Interviewer: The target is mouse protein canopy homolog 2: RRSQDLHCGACRALVDELEWEIARVDPKKTIQMGSFRINPDGSQSVVEVPYARSEAHLTELLEEVCDRMKEYGEQIDPSTHRKNYVRVVSRNGESSELDLQGIRIDSDISGTLKFACESIVEEYEDELIEFFSREADNVKDKLCSKRTDLCDHALHRSHDEL

The starting minibinder is: SRRMRRRIKKRLQELAVELELEVIINRIKIQEVQKANNDQAEIKMHQEIIATLKIMKKTTIGMIKTIEAME

Backbone model:
């Protein structure tokens, strides 16, 4: 049994963790892209791209990113009574004054969230790589709400566009 | 070796996360006790556990920084 809240939460957490890892990379680091051009004279040239959003790096991240779901808790939204998944472990060692009201943390919750995350990566790897390599804006909503329908209850954002 | 240091560093990072999660779990338990019966002895027990966990986390982070200095 999978709830829509679980898969929506996993998708949103997945995007947040990928954005964090990408942002941590030295922007000057580059890697040779595995494709090349054939010049008019028949010679080859290679393309170097920033490492942070390269397919090689994104593939590496996708192999490990779902391990981060253990850093999340489950929270009941008091206004909608829907389940949300929120990061409870601080980044960069900063002390957290997170409001803990209504947050649950246990291994069953994080394990279920990790399984949902892994299912999303397995099914949507190509979309994930496409969005992150392009530096798309608002990947969370575009992927989790629009492209995949995982956050179906949030799809009304297109109706709210002004 | 370099590979051994990377393996140890990764395990220490995992431990730091686990320690922070236990701190947060104990803070939640304090809130639950406060709402239920406000038993001060039970609250104090969780506060002492939190203090110990924070010391362990600080020590773990220090070990990570020591390994990073070797790199």
């Amino acid at each position: 049994r999978r709830s829509q809240d679980l898969h929506c939460g996993a998708c949103r957490a997945l995007v947040d963790e990928l954005e964090w890892e990408i942002a941590r990379v030295d922007p000057k680091k580059t890697i040779q892209m595995g494709s090349f051009r054939i010049n008019p004279d028949g010679s080859q040239s290679v393309v170097e791209v920033p490492y942070a959003r390269s397919e090689a790096h994104l593939t590496e991240l996708l192999e490990e990113v779902c391990d981060r779901m253990k850093e999340y808790g489950e929270q009941i939204d008091p206004s909608t009574h829907r389940k949300n998944y929120v990061r409870v472990v601080s980044r960069n060692g900063e002390s957290s004054e997170l409001d803990l009201q209504g947050i649950r943390i246990d291994s069953d919750i994080s394990g279920t969230l990790k399984f949902a995350c892994e299912s999303i990566v397995e099914e949507y790897e190509d979309e994930l790589i496409e969005f992150f390599s392009r530096e798309a804006d608002n990947v969370k909503d575009k992927l989790c709400s629009k492209r995949t329908d995982l956050c179906d209850h949030a799809l009304h954002r297109s109706h709210d566009e002004l | 070796s370099r590979r051994m240091r990377r393996r140890i560093k990764k395990r220490l990072q995992e431990l730091a996360v686990e320690l922070e999660l236990e701190v947060i779990i104990n803070r939640i338990k304090i809130q639950e006790v406060q709402k239920a019966n406000n038993d001060q002895a039970e609250i104090k027990m969780h506060q002492e556990i939190i203090a110990t966990l924070k010391i362990m986390k600080k020590t773990t982070i220090g070990m990570i920084k020591t390994i990073e200095a070797m790199e």

Designer: All structures and outcomes here are computed predictions, with nothing measured in a lab.

Interviewer: What comes of changing the binder's V to Y at position 17 and R to K at position 27?

Designer: Predicted affinity decreases sharply. In the starting design, these first-helix residues rest against target E71 and L100, respectively. The candidate cannot be placed reliably on the target, so contacts cannot explain the drop.

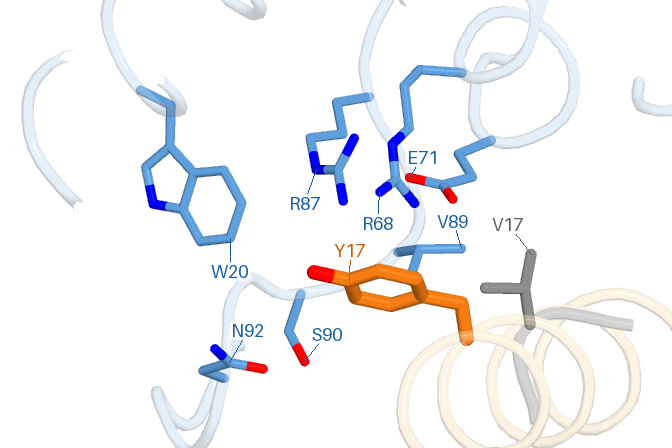
V to Y at position 17 near target E71 and V89, with the old side chain gray, the new one orange and target residues blue. The close-ups each come from a single predicted structure, whose polar contacts are dashed; only those that persist from model to model count as bonds in the text.

Interviewer: And I to Q at position 24 with Q to L at position 31?

Designer: This candidate far outperforms the start in silico and becomes the baseline. Binder Q24 gives up isoleucine's packing against target V88 and I105 but hydrogen-bonds to the V88 backbone. Binder L31 settles against target L100, which glutamine only grazes, and binder R27 gains a hydrogen bond to the target's L98 backbone. Both backbone bonding and nonpolar packing may contribute.

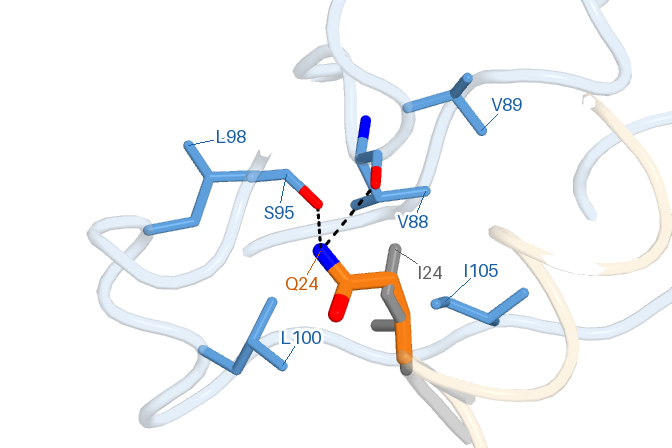
I to Q at position 24, with target V88, L100 and I105.

Interviewer: What about R to K at position 27 and I to M at position 61?

Designer: It ranks about level, so the baseline stays. Lysine still touches target L100 but loses arginine's backbone hydrogen bonds, a loss the ranking does not reflect. Position 61, on the binder's second helix, makes no lasting contact either way.

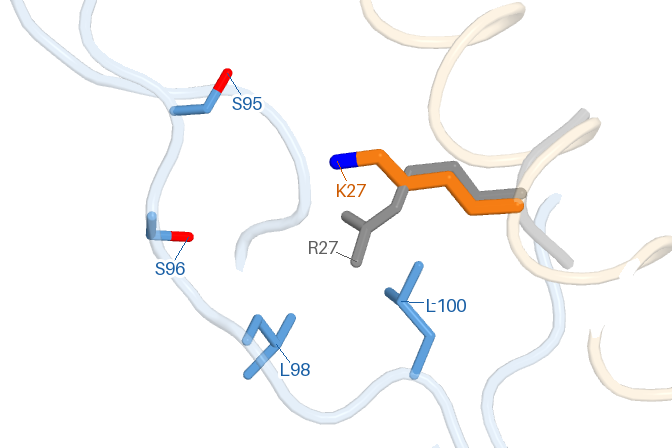
R to K at position 27, with target S96, L98 and L100.

Interviewer: How about K to L at position 57 with I to M at position 61?

Designer: Predicted affinity increases slightly, and both substitutions carry forward. Binder L57 loses lysine's hydrogen bond to the target's G93 backbone, while binder M61 now lies against that glycine. Flexible methionine may fit this loop well, though neither substitution earns the credit alone.

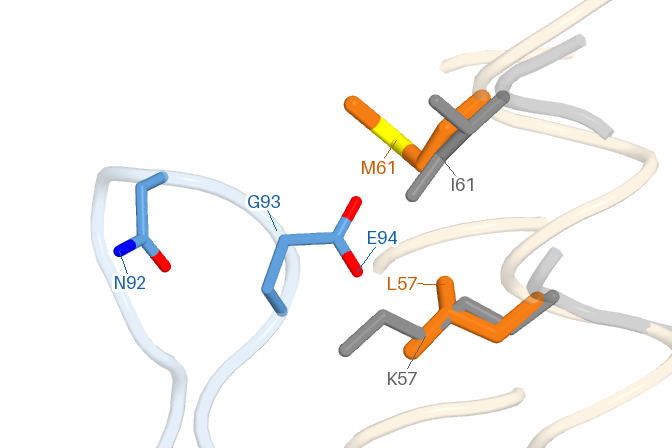
K to L at position 57 and I to M at position 61, with target N92, G93 and E94.

Interviewer: Next is R to I at position 27 with L to Y at position 31.

Designer: That is a poorer predicted binder. Both new residues touch target L100, and tyrosine also reaches target Q101. However, isoleucine's side chain cannot replace arginine's hydrogen bonds to the target backbone at S96 and L98, which may be the cost.

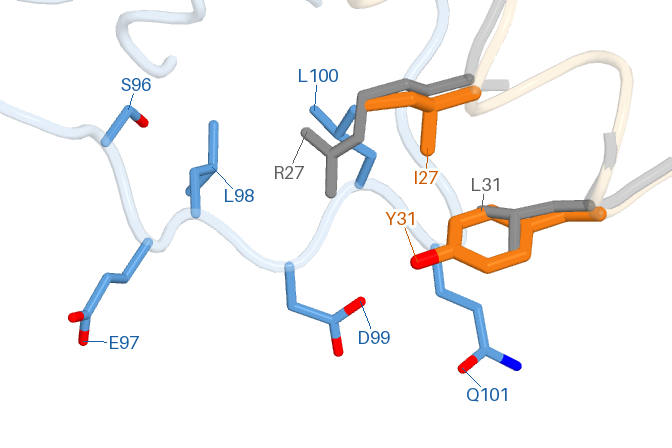
R to I at position 27 and L to Y at position 31, with target L98, L100 and Q101.

Interviewer: And R to F at position 27 with L to M at position 31?

Designer: It ranks below the baseline. Phenylalanine leans on target E97, and methionine on target L100 and Q101. Arginine's backbone bonds vanish, and gains elsewhere, including a salt bridge from binder K10 to target E64, apparently fail to compensate.

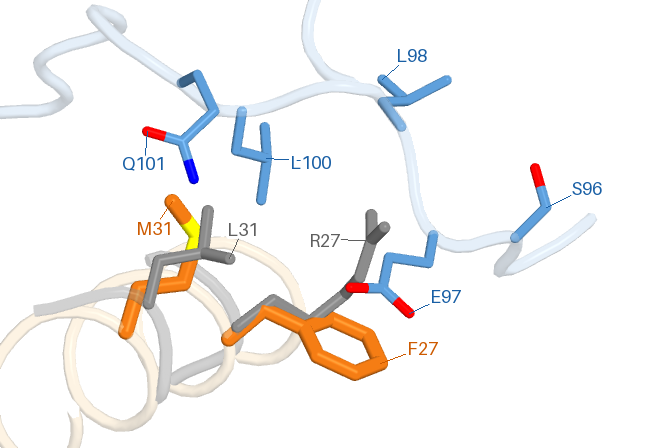
R to F at position 27 and L to M at position 31, with target E97, L100 and Q101.

Interviewer: What happens with Q to N at position 24 and R to K at position 27?

Designer: Predicted affinity is essentially unchanged, and neither is kept. The shorter amide still bonds to the target's V88 backbone. Lysine retains only the contact with target L100, so keeping a positive charge may soften the loss of arginine's bonds.

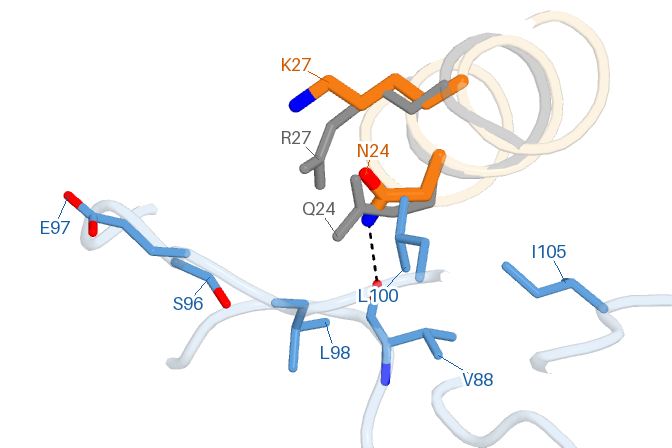
Q to N at position 24 and R to K at position 27, with target V88 and L100.

Interviewer: How does E to Q at position 20 fare with K to R at position 65?

Designer: The pair is computed to be favorable and joins the baseline. Like glutamate, binder Q20 hydrogen-bonds to both the backbone and side chain of target S90, while binder position 65 has no stable contact before or after. Removing a negative charge near the target's acidic loop may help, but the contacts do not settle it.

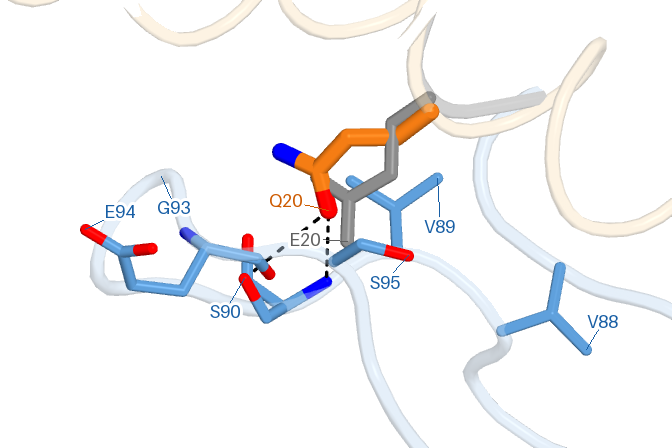
E to Q at position 20, with target V89, S90 and E94.

Interviewer: What about K to Y at position 10 and V to K at position 17?

Designer: This candidate underperforms in silico. Binder K17 forms a salt bridge with target E71 but also approaches target R68, where repulsion may outweigh the gain. Valine packs there without bringing a charge. Neither residue at binder position 10 engages the target steadily.

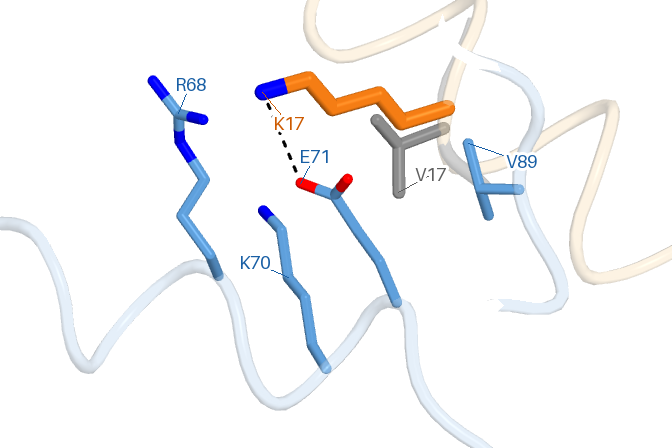
V to K at position 17, with target R68, E71 and V89.

Interviewer: And Q to H at position 20 with L to T at position 31?

Designer: It ranks far lower. In the baseline, glutamine bonds to target S90 and leucine covers target L100 and Q101. A rigid ring and a short polar side chain might fill those roles poorly, but no dependable bound arrangement emerges to show it.

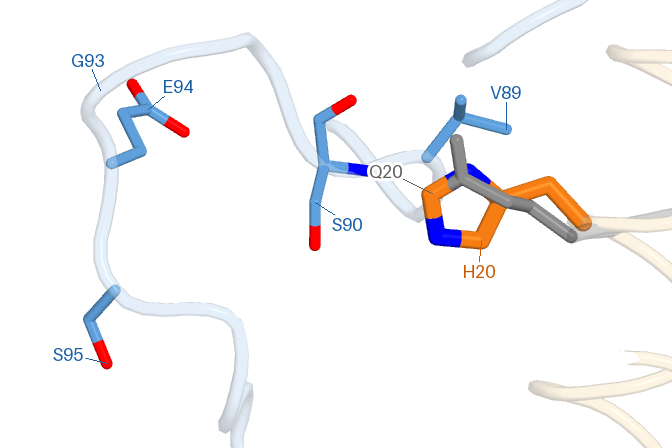
Q to H at position 20, with target V89 and S90.

Interviewer: Next is V to I at position 17 with K to Q at position 44.

Designer: The ranking hardly moves, and the baseline stands. Isoleucine keeps valine's contacts with target E71 and V89 and adds target K70, suggesting room for a slightly larger nonpolar group. Binder position 44 stays out of the interface.

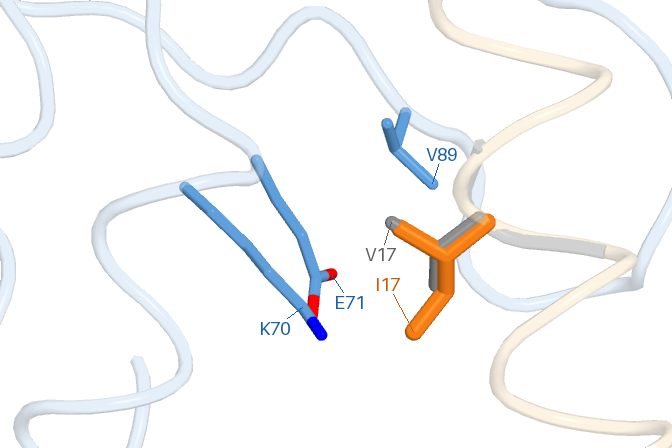
V to I at position 17, with target K70, E71 and V89.

Interviewer: What do R to S at position 27 and K to S at position 54 do?

Designer: They make a much poorer predicted binder. Binder S27 loses the backbone bonds and only brushes target L100, while binder S54 loses lysine's packing against target S95 and salt bridge to target E97. Serine seems too short for either job.

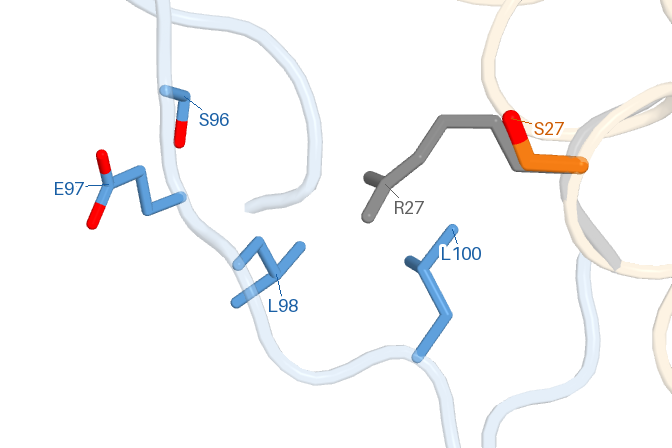
R to S at position 27, with target S96, E97, L98 and L100.

Interviewer: And R to K at position 27 with M to Q at position 61?

Designer: Predicted affinity decreases. Lysine trades arginine's backbone bonds for a salt bridge with target E97, and glutamine scarcely reaches target G93, where methionine packs. Either change could be responsible.

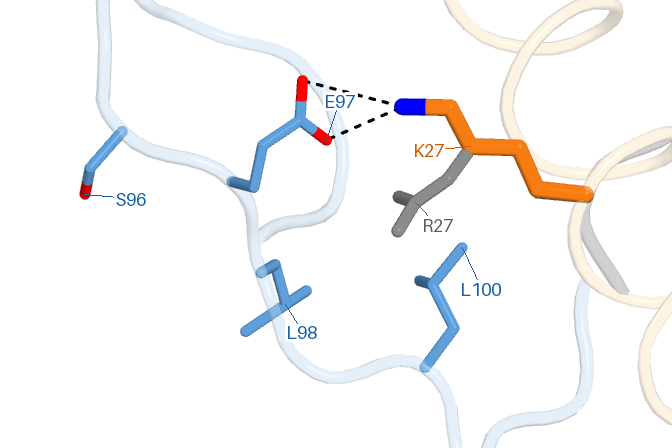
R to K at position 27, with target E97 and L100.

Interviewer: How about E to Q at position 14 with R to N at position 27?

Designer: That pair is computed to be unfavorable. Binder Q14 only skims target K70. Asparagine keeps the contact with target L100 but loses those with target S96, E97 and L98, plausibly because it lacks arginine's reach and charge.

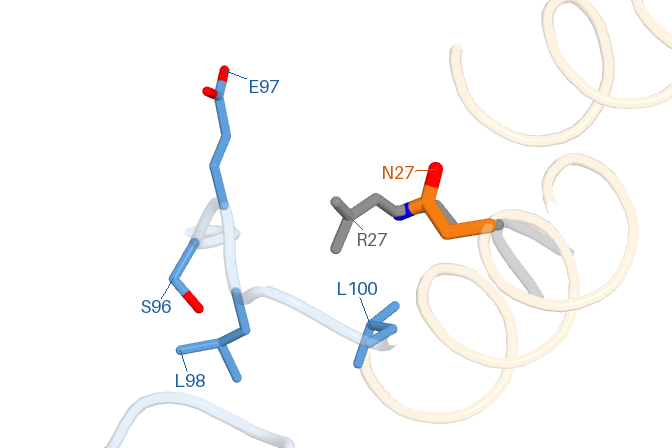
R to N at position 27, with target S96, E97, L98 and L100.

Interviewer: What comes of A to E at position 51 and M to Q at position 61?

Designer: The candidate ranks lower, even though glutamine adds a hydrogen bond to the target's G93 backbone. Binder E51, like alanine, finds no steady partner. Elsewhere, binder Q20 loses its bond to the target's S90 side chain and binder L31 leaves target Q101, so the cost may be indirect.

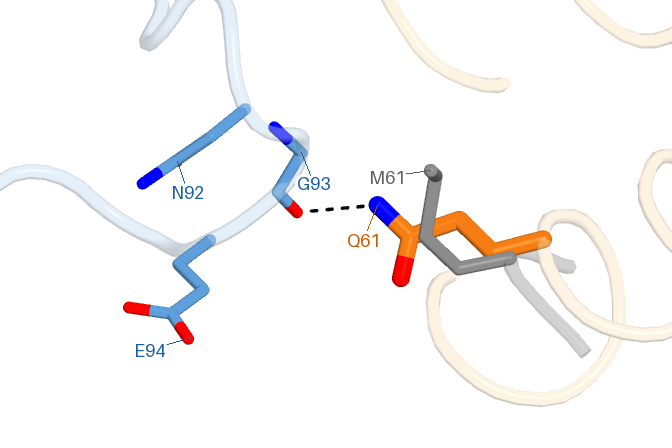
M to Q at position 61, with target N92, G93 and E94.

Interviewer: And R to K at position 27 with K to H at position 54?

Designer: It slightly underperforms in silico. Binder K27 keeps the backbone bond to target S96 but not to L98. Histidine exchanges the salt bridge with target E97 for a hydrogen bond to target S95, perhaps a partial replacement.

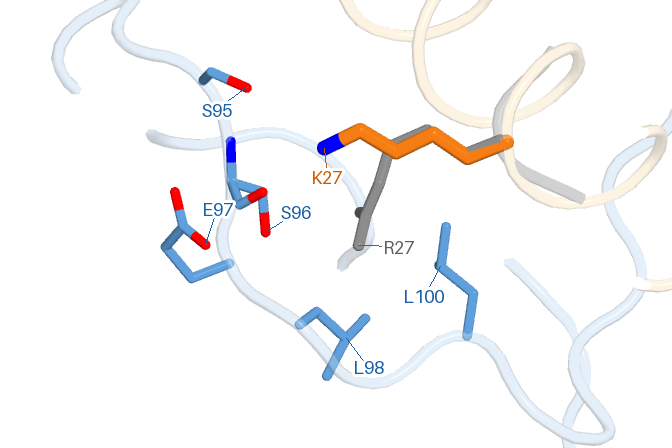
R to K at position 27, with target S95, S96, E97 and L98.

Interviewer: Which design ranks highest overall?

Designer: The baseline carrying Q20, Q24, L31, L57, M61 and R65, a far better predicted binder than the start: SRRMRRRIKKRLQELAVELQLEVQINRIKILEVQKANNDQAEIKMHQEIIATLKIMLKTTMGMIRTIEAME

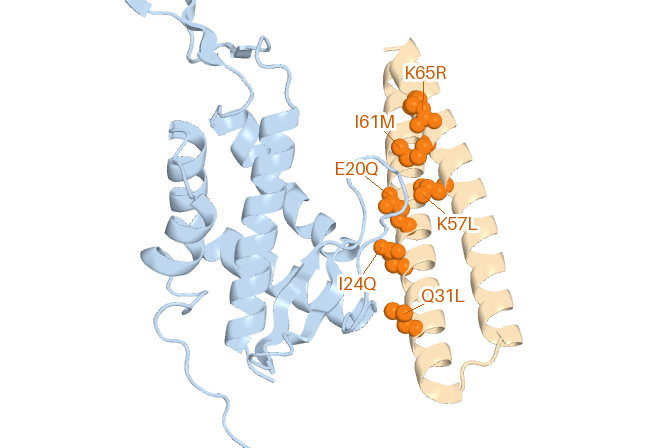
The final complex, with the target pale blue, the binder pale orange and side chains that differ from the start as orange spheres.

Interviewer: So what does this target want from a binder?

Designer: The predictions favor hydrogen bonds to its loop backbone, flanked by nonpolar packing, although paired substitutions leave individual roles inferred. On the binder's first helix, that means glutamine at 20 for target S90, an amide at 24 for target V88, and arginine at 27 for target S96 and L98, with lysine sometimes tolerated. Around them, binder V17 and L21 cover target V89, while binder I25, I28 and L31 cover the target's L100 and I105 patch. On the second helix, the predictions favor lysine at 54 for target E97, and leucine at 57 with methionine at 61 against target S95 and G93.

They disfavor candidates with uncharged residues at binder position 27, lysine or tyrosine at 17, serine at 54 or glutamine at 61, as well as histidine at 20 paired with threonine at 31.